Q: A lone phenylalanine stands among the aliphatic and polar residues of this site on a jacalin-like lectin domain-containing protein from Pontibacter.

The target is: MELLHWKQENLTSRKYTVSDENGVVGALAFKGWASNDADFSSERINLYFQRKGWLQHDVTICFKDEVIGMSKTSGFGKTTTTLVTGEQFTFGGKASDSSRDLFDEAGSSLMHFEQGSFSNSIGRISIARDIPELTKLLLVATGLYFKHLSQ

The starting nanobody is: EVQLVESGGGLVQPGGSLRLSCAASGFTFSSYAMSWVRQAPGKGLEWIGVIYKNGDAVYNPSLKSLVTISRDNSKNTLYLQMNSLRAEDTATYYCARPTKGIESFYIKSAVIWGQGTTVTVSS

Predicted structure:
């Protein structure tokens, strides 16, 4: 089990940093004050999240201008992300709390996103098992992206 | 030995249609998701889509209107139907058996690939 921390840099920036015990591992930054487009930056991978049209709830995830994943949100708020590998992950959570989970194809929680007990601007990401580093960073960024949109 | 062999490429006029096939051997084809990718001359790999064991498919949004992926598990064959072809669809088309992790997409030796079949869209 791996533990990461997220922090919202300030209330107006719509920027999140992710860190472990060795320092910052990446950052998610939404464009402008109202856009759902976002960049995730890290030393290993840079990702671009782009919303598809105002009538669609789909998001593309790009690396070096190539689509490497796509997320689709159903009318019930369940978001499924499909990677170029064919792997699928589902983002969701209970309406009764602020936590969210990223589920694997078997329905087991792979990542758990939660807010801290004393601040809405910080929290944790619990990762249940080993994931290849680039895929892990993609899923962390994806979970934070949709967690932000659910607020 | 795992093998994937693409066929059906060739010269086609703009606006035309073409169906590519991929013959699979050496593994239980019906137990694996399969994908198509392409590479235009001088360009990087472009993911076309993936088809799951049950026949459901997910596509690259930029290609969704142009392509349909299907499979026939009884014949161990994967298909790519392409319609309304354009000059920019000129590429070598590969079928693949993907592995876990996006890292494998960028390390060609970690994914089972076919040799490719070339499609040329030209007047």
């Amino acid at each position: 089990m791996e533990l990461l921390h997220w922090k919202q840099e300030n209330l107006t920036s719509r920027k999140y940093t992710v860190s472990d015990e060795n320092g910052v591992v990446g950052a998610l930054a939404f464009k402008g004050w109202a856009s759902n487009d976002a960049d995730f930056s890290s030393e290993r991978i840079n990702l671009y999240f782009q919303r598809k049209g105002w009538l669609q709830h789909d998001v593309t995830i790009c690396f070096k201008d190539e689509v490497i994943g796509m997320s689709k949100t159903s009318g019930f708020g369940k978001t499924t992300t499909t990677l170029v590998t064919g792997e699928q992950f589902t983002f969701g959570g209970k309406a009764s709390d602020s936590s969210r989970d990223l589920f694997d194809e078997a329905g087991s929680s792979l990542m758990h996103f939660e807010q801290g007990s004393f601040s809405n601007s910080i929290g944790r990401i619990s990762i249940a098992r080993d994931i290849p580093e680039l895929t892990k960073l993609l899923l962390v960024a994806t979970g934070l992206y949709f967690k932000h949109l659910s607020q | 030995e795992v093998q994937l062999v693409e066929s059906g490429g060739g010269l086609v006029q703009p606006g035309g249609s073409l169906r590519l096939s991929c013959a699979a051997s050496g593994f239980t084809f019906s137990s694996y998701a399969m994908s198509w990718v392409r590479q235009a001359p001088g360009k990087g790999l472009e993911w076309i889509g993936v088809i799951y064991k049950n026949g459901d498919a997910v596509y690259n949004p930029s290609l969704k209107s142009l392509v349909t992926i299907s499979r026939d598990n009884s014949k161990n064959t994967l298909y790519l139907q392409m319609n309304s072809l354009r000059a920019e669809d000129t590429a070598t088309y590969y079928c693949a058996r993907p592995t876990k992790g996006i890292e494998s997409f960028y390390i060609k030796s970690a994914v089972i690939w076919g040799q490719g079949t070339t499609v040329t869209v030209s007047s």

How do they meet?

A: All structures and outcomes here are computed, not measured. Numbering is sequential along each chain, not by antibody scheme.

The binder's CDR2 lies against the target strand around G86. In CDR3, I102 touches target L83, L134 and L138, Y106 meets that phenylalanine, F63, and E103 hydrogen-bonds to the start of a target helix. Framework W47 and P61 extend the interface. This design is our first template, the best so far against which a variant is judged.

Q: What does V50->E + V58->I do to the interaction?

A: It is predicted to loosen it. In the template, these CDR2 valines touch target G86 and T82, respectively. The variant cannot be placed reliably, and neither edit can be blamed alone.

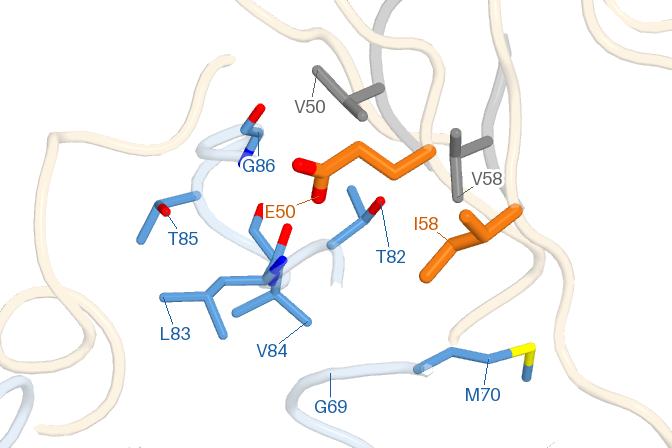
V50->E + V58->I near target M70, T82 and G86, with old side chains gray, new ones orange and target residues blue. Each close-up shows one of several predicted models, with close polar atoms joined by dashes; some don't hold up in repeat predictions, and the text doesn't count them.

Q: Does the Y52->W + G101->A variant bind more tightly than the template?

A: No, predicted binding is weaker. Binder Y52 hydrogen-bonds to the target's G86 backbone, and the backbone of binder G101 to target E87. The variant's position is too uncertain to tell whether either bond survives.

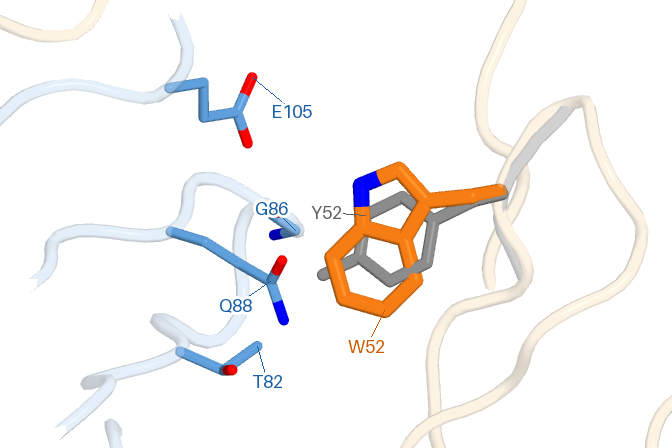
Y52->W laid onto the template's pose, beside target G86, Q88 and E105.

Q: How would binding shift with V50->W?

A: It would likely weaken. A large ring replaces the small valine beside target G86, but no dependable pose emerges to explain the result.

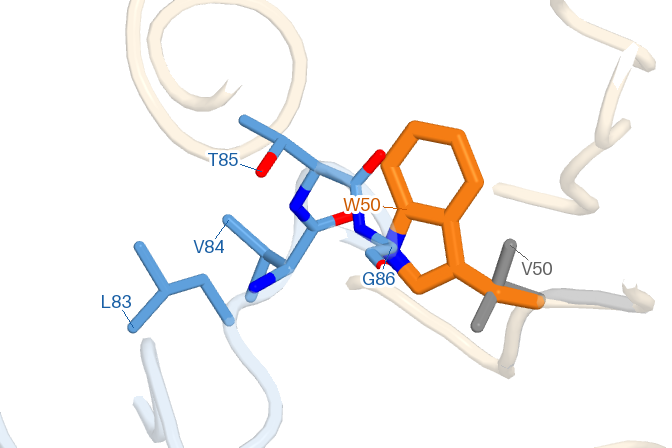
V50->W laid onto the template's pose, along target L83 to G86.

Q: Is P98->G an improvement?

A: No, a predicted regression. Binder P98, in CDR3, rests on target T85. Glycine may make the loop too flexible, though the variant's contacts are unresolved.

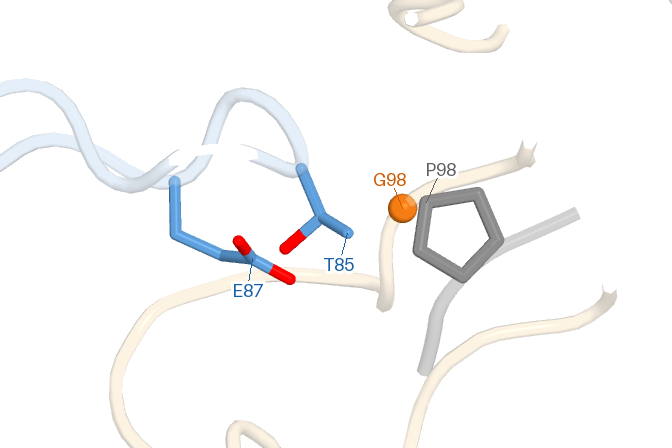
P98->G near target T85 and E87.

Q: I need a binder at least as good as the template. Does Y52->R clear that bar?

A: Yes, it is predicted to surpass it. Arginine keeps tyrosine's hydrogen bond to the target's G86 backbone, adds one to Q88 and forms a salt bridge with E105. Its length and positive charge probably suit this acidic neighbour. R52 enters the template.

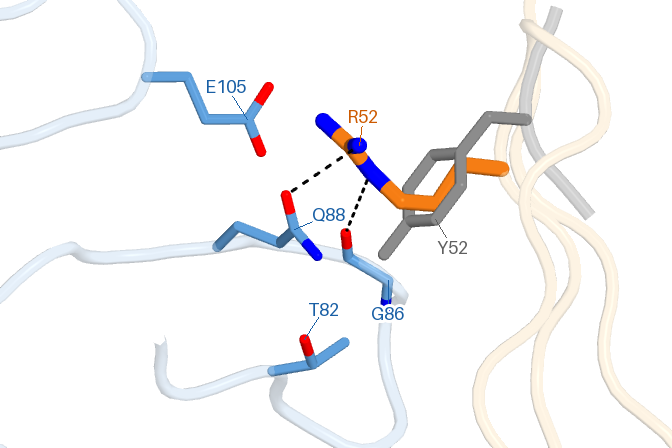
Y52->R with target G86, Q88 and E105.

Q: Would V50->W + G101->K compromise the hold on the target?

A: Yes, severely, by prediction. Both edits add bulk where small residues meet target G86 and E87. Without a trustworthy pose, the cause stays open.

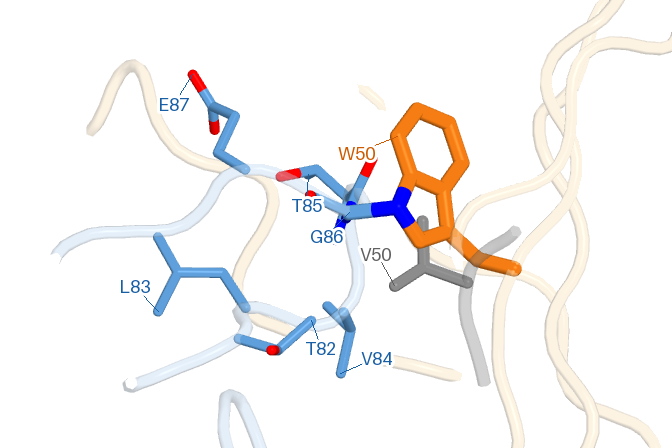
V50->W along the target stretch from T82 to E87.

Q: What does A33->L + F105->W do to the interaction?

A: It loosens it in the model. In CDR1, L33 presses on target G86, which alanine only grazed. In CDR3, W105 keeps phenylalanine's contact with target V84 but loses T85. Binder R52 also loses its hydrogen bond to target Q88. These losses may outweigh the gain.

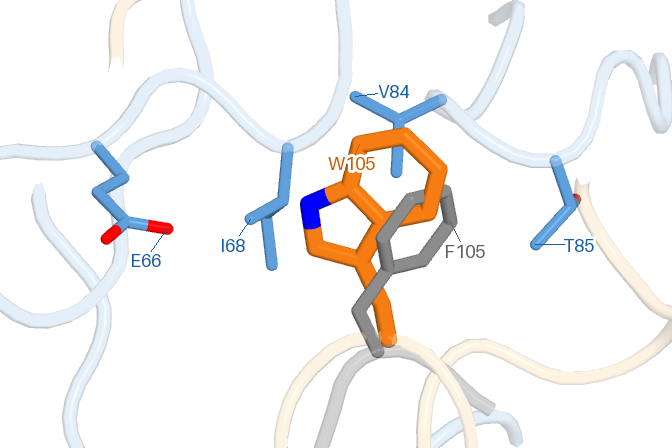
F105->W near target I68, V84 and T85.

Q: Does the K100->S variant bind more tightly?

A: No, predicted binding is essentially unchanged. This CDR3 position trades packing against target E87 for a hydrogen bond to it, apparently an even exchange. The template keeps K100.

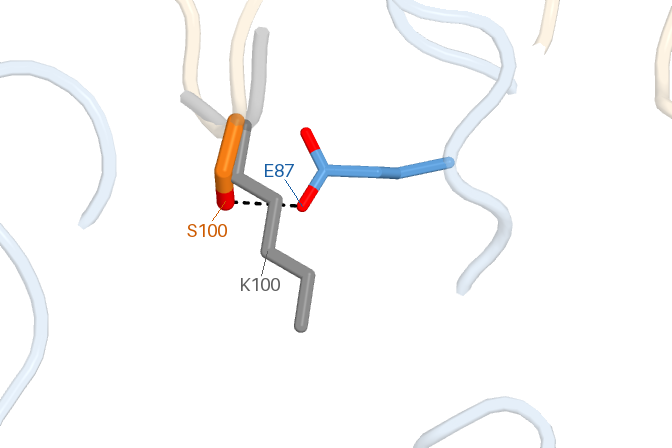
K100->S beside target E87.

Q: How would binding shift with G101->T + Y106->L?

A: It would probably strengthen greatly. Where binder Y106 touched target F63, leucine also reaches I45 and L134, suggesting a better fit to this hydrophobic patch. Binder T101 gives up glycine's backbone bond to target E87 and only brushes the surface.

Elsewhere, binder A33, W47 and R52 gain packing while V50, P61 and K100 lose some. The credit cannot be divided, and both edits enter the template.

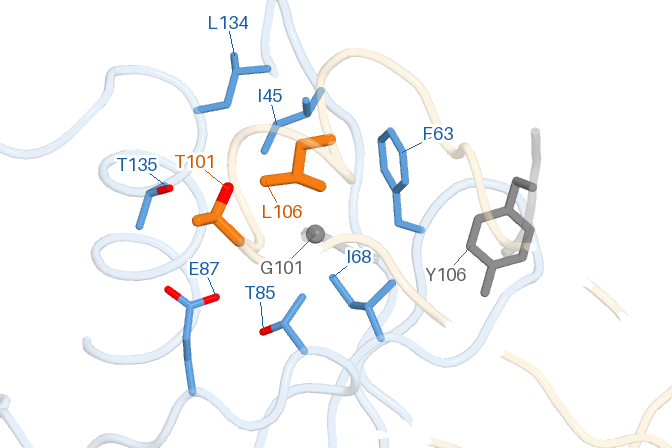
G101->T + Y106->L near target I45, F63, E87 and L134, with the old binder laid onto the new pose.

Q: Does R52->H improve binding?

A: No, it is a large predicted regression. Histidine keeps the bond to the target's G86 backbone, but loses T82 and makes a hydrogen bond to E105 in place of the salt bridge. Being shorter and mostly neutral, it probably lacks the reach and charge useful here.

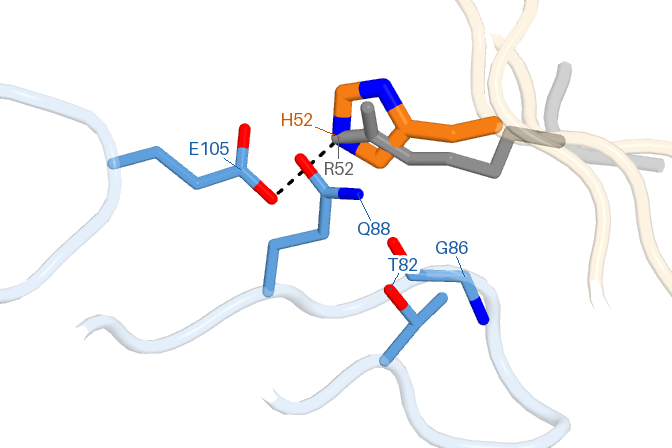
R52->H with target T82, G86, Q88 and E105.

Q: Is the L106->I variant at least as good as the template?

A: No, it is expected to fall short. Isoleucine keeps target F63 and L134 but misses I45, and neighbouring binder F105 loses its own contact with F63. Branching closer to the backbone may fit the patch less well.

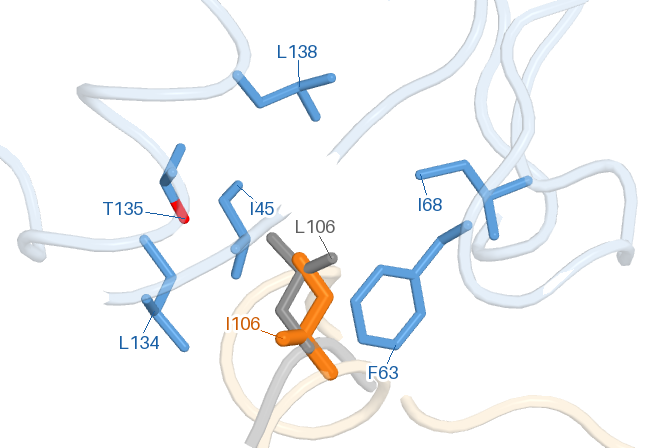
L106->I near target I45, F63 and L134.

Q: Would I102->F compromise the hold?

A: Yes, it likely would. The ring gains target I45 and L134 but gives up packing on T85, E87 and T135. Binder E103 also loses its hydrogen bond to target T135, while gaining one to the E133 backbone. The extra bulk seems to shift how CDR3 sits.

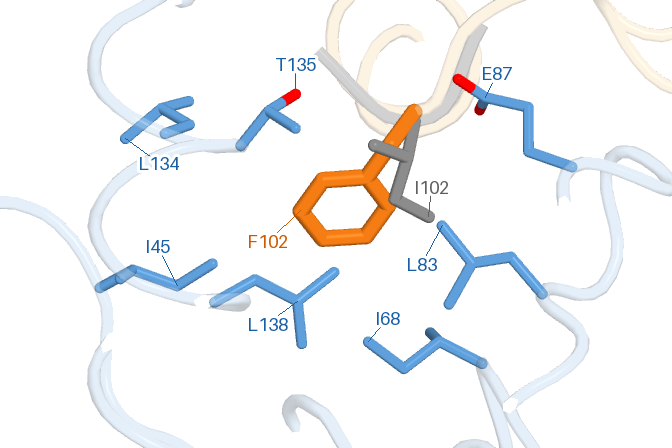
I102->F among target I45, L83, L134, T135 and L138.

Q: What does V50->W do to the interaction on the present template?

A: It is predicted to tighten it. Valine here touches only target V84. Tryptophan spreads across target V67, I68, G69, M70, L83 and V84, and hydrogen-bonds to the L83 backbone.

The same edit hurt the starting design, so the intervening edits have plausibly repositioned this residue, leaving room for a ring. W50 enters the template.

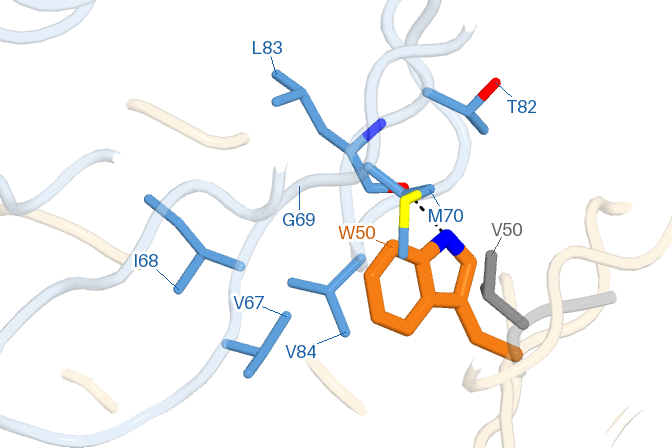
V50->W with target V67 to M70, L83 and V84.

Q: Does the T99->D + I102->V variant bind more tightly?

A: No, computed binding is far weaker. Binder T99 only skims target T85, whereas I102 nestles against L83, T135 and L138. The added charge or the shorter side chain could be responsible, but no reliable pose is available to help decide.

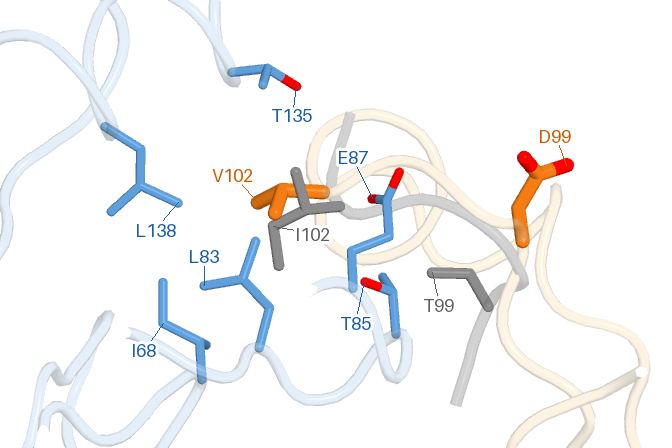
T99->D + I102->V near target L83, T85, T135 and L138.

Q: How would binding shift with T101->V?

A: It would likely weaken sharply. Both residues make scant contact with the target, so direct contacts do not explain it. Binder F105 loses target F63 and binder L106 loses target I45, hinting that threonine's hydroxyl helps shape the loop.

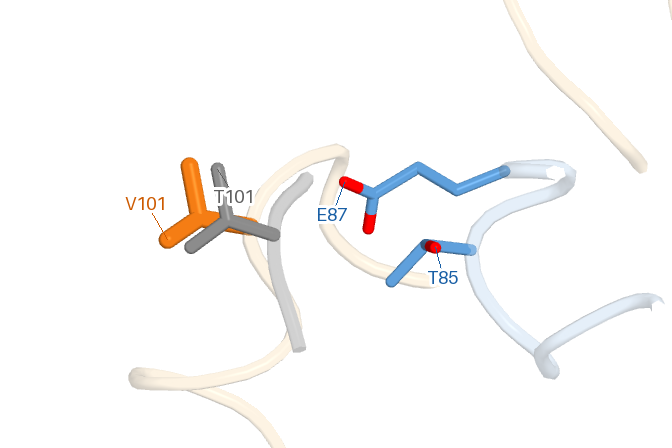
T101->V beside target T85 and E87.

Q: Is L106->F an improvement?

A: No, predicted binding is neither better nor worse. Phenylalanine keeps target I45, F63 and L134 and adds L47, I68 and L138, yet the wider contact brings no clear benefit. The template keeps L106.

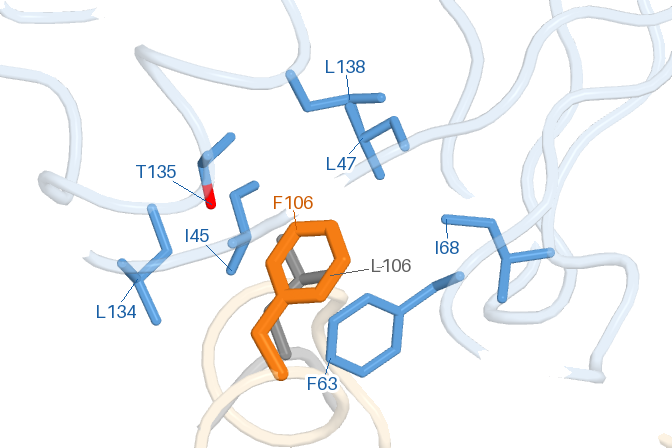
L106->F among target I45, L47, F63, I68, L134 and L138.

Q: Which design ranks best overall?

A: The one carrying V50->W + Y52->R + G101->T + Y106->L. Its interface is modelled with confidence, and it is predicted to bind far better than the start.

Its sequence is: EVQLVESGGGLVQPGGSLRLSCAASGFTFSSYAMSWVRQAPGKGLEWIGWIRKNGDAVYNPSLKSLVTISRDNSKNTLYLQMNSLRAEDTATYYCARPTKTIESFLIKSAVIWGQGTTVTVSS

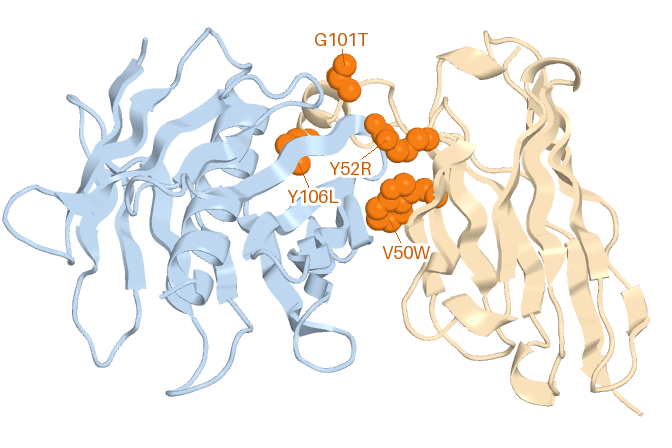
The whole complex, with the target pale blue, the binder pale orange and side chains that differ from the start as orange spheres.

Q: What does this target want from a binder?

A: The predictions favor well-fitted hydrophobic side chains flanked by polar anchors. In CDR2, that means arginine at 52 to pair with target E105, and tryptophan at 50 to cover the strands around target M70 and V84, though the ring helps only with the other retained edits present.

In CDR3, they favor isoleucine at 102 against target L83 and L138, and leucine or phenylalanine at 106 against target I45, F63 and L134. Binder F105 adds packing and E103 caps the target helix, though neither is edited alone. Threonine at 101 and proline at 98 may support the loop, while 100 accepts lysine or serine.

They disfavor histidine at binder position 52, glycine at 98, valine at 101, phenylalanine at 102 and isoleucine at 106. At this site, a similar size or hydrophobicity does not make a substitution safe.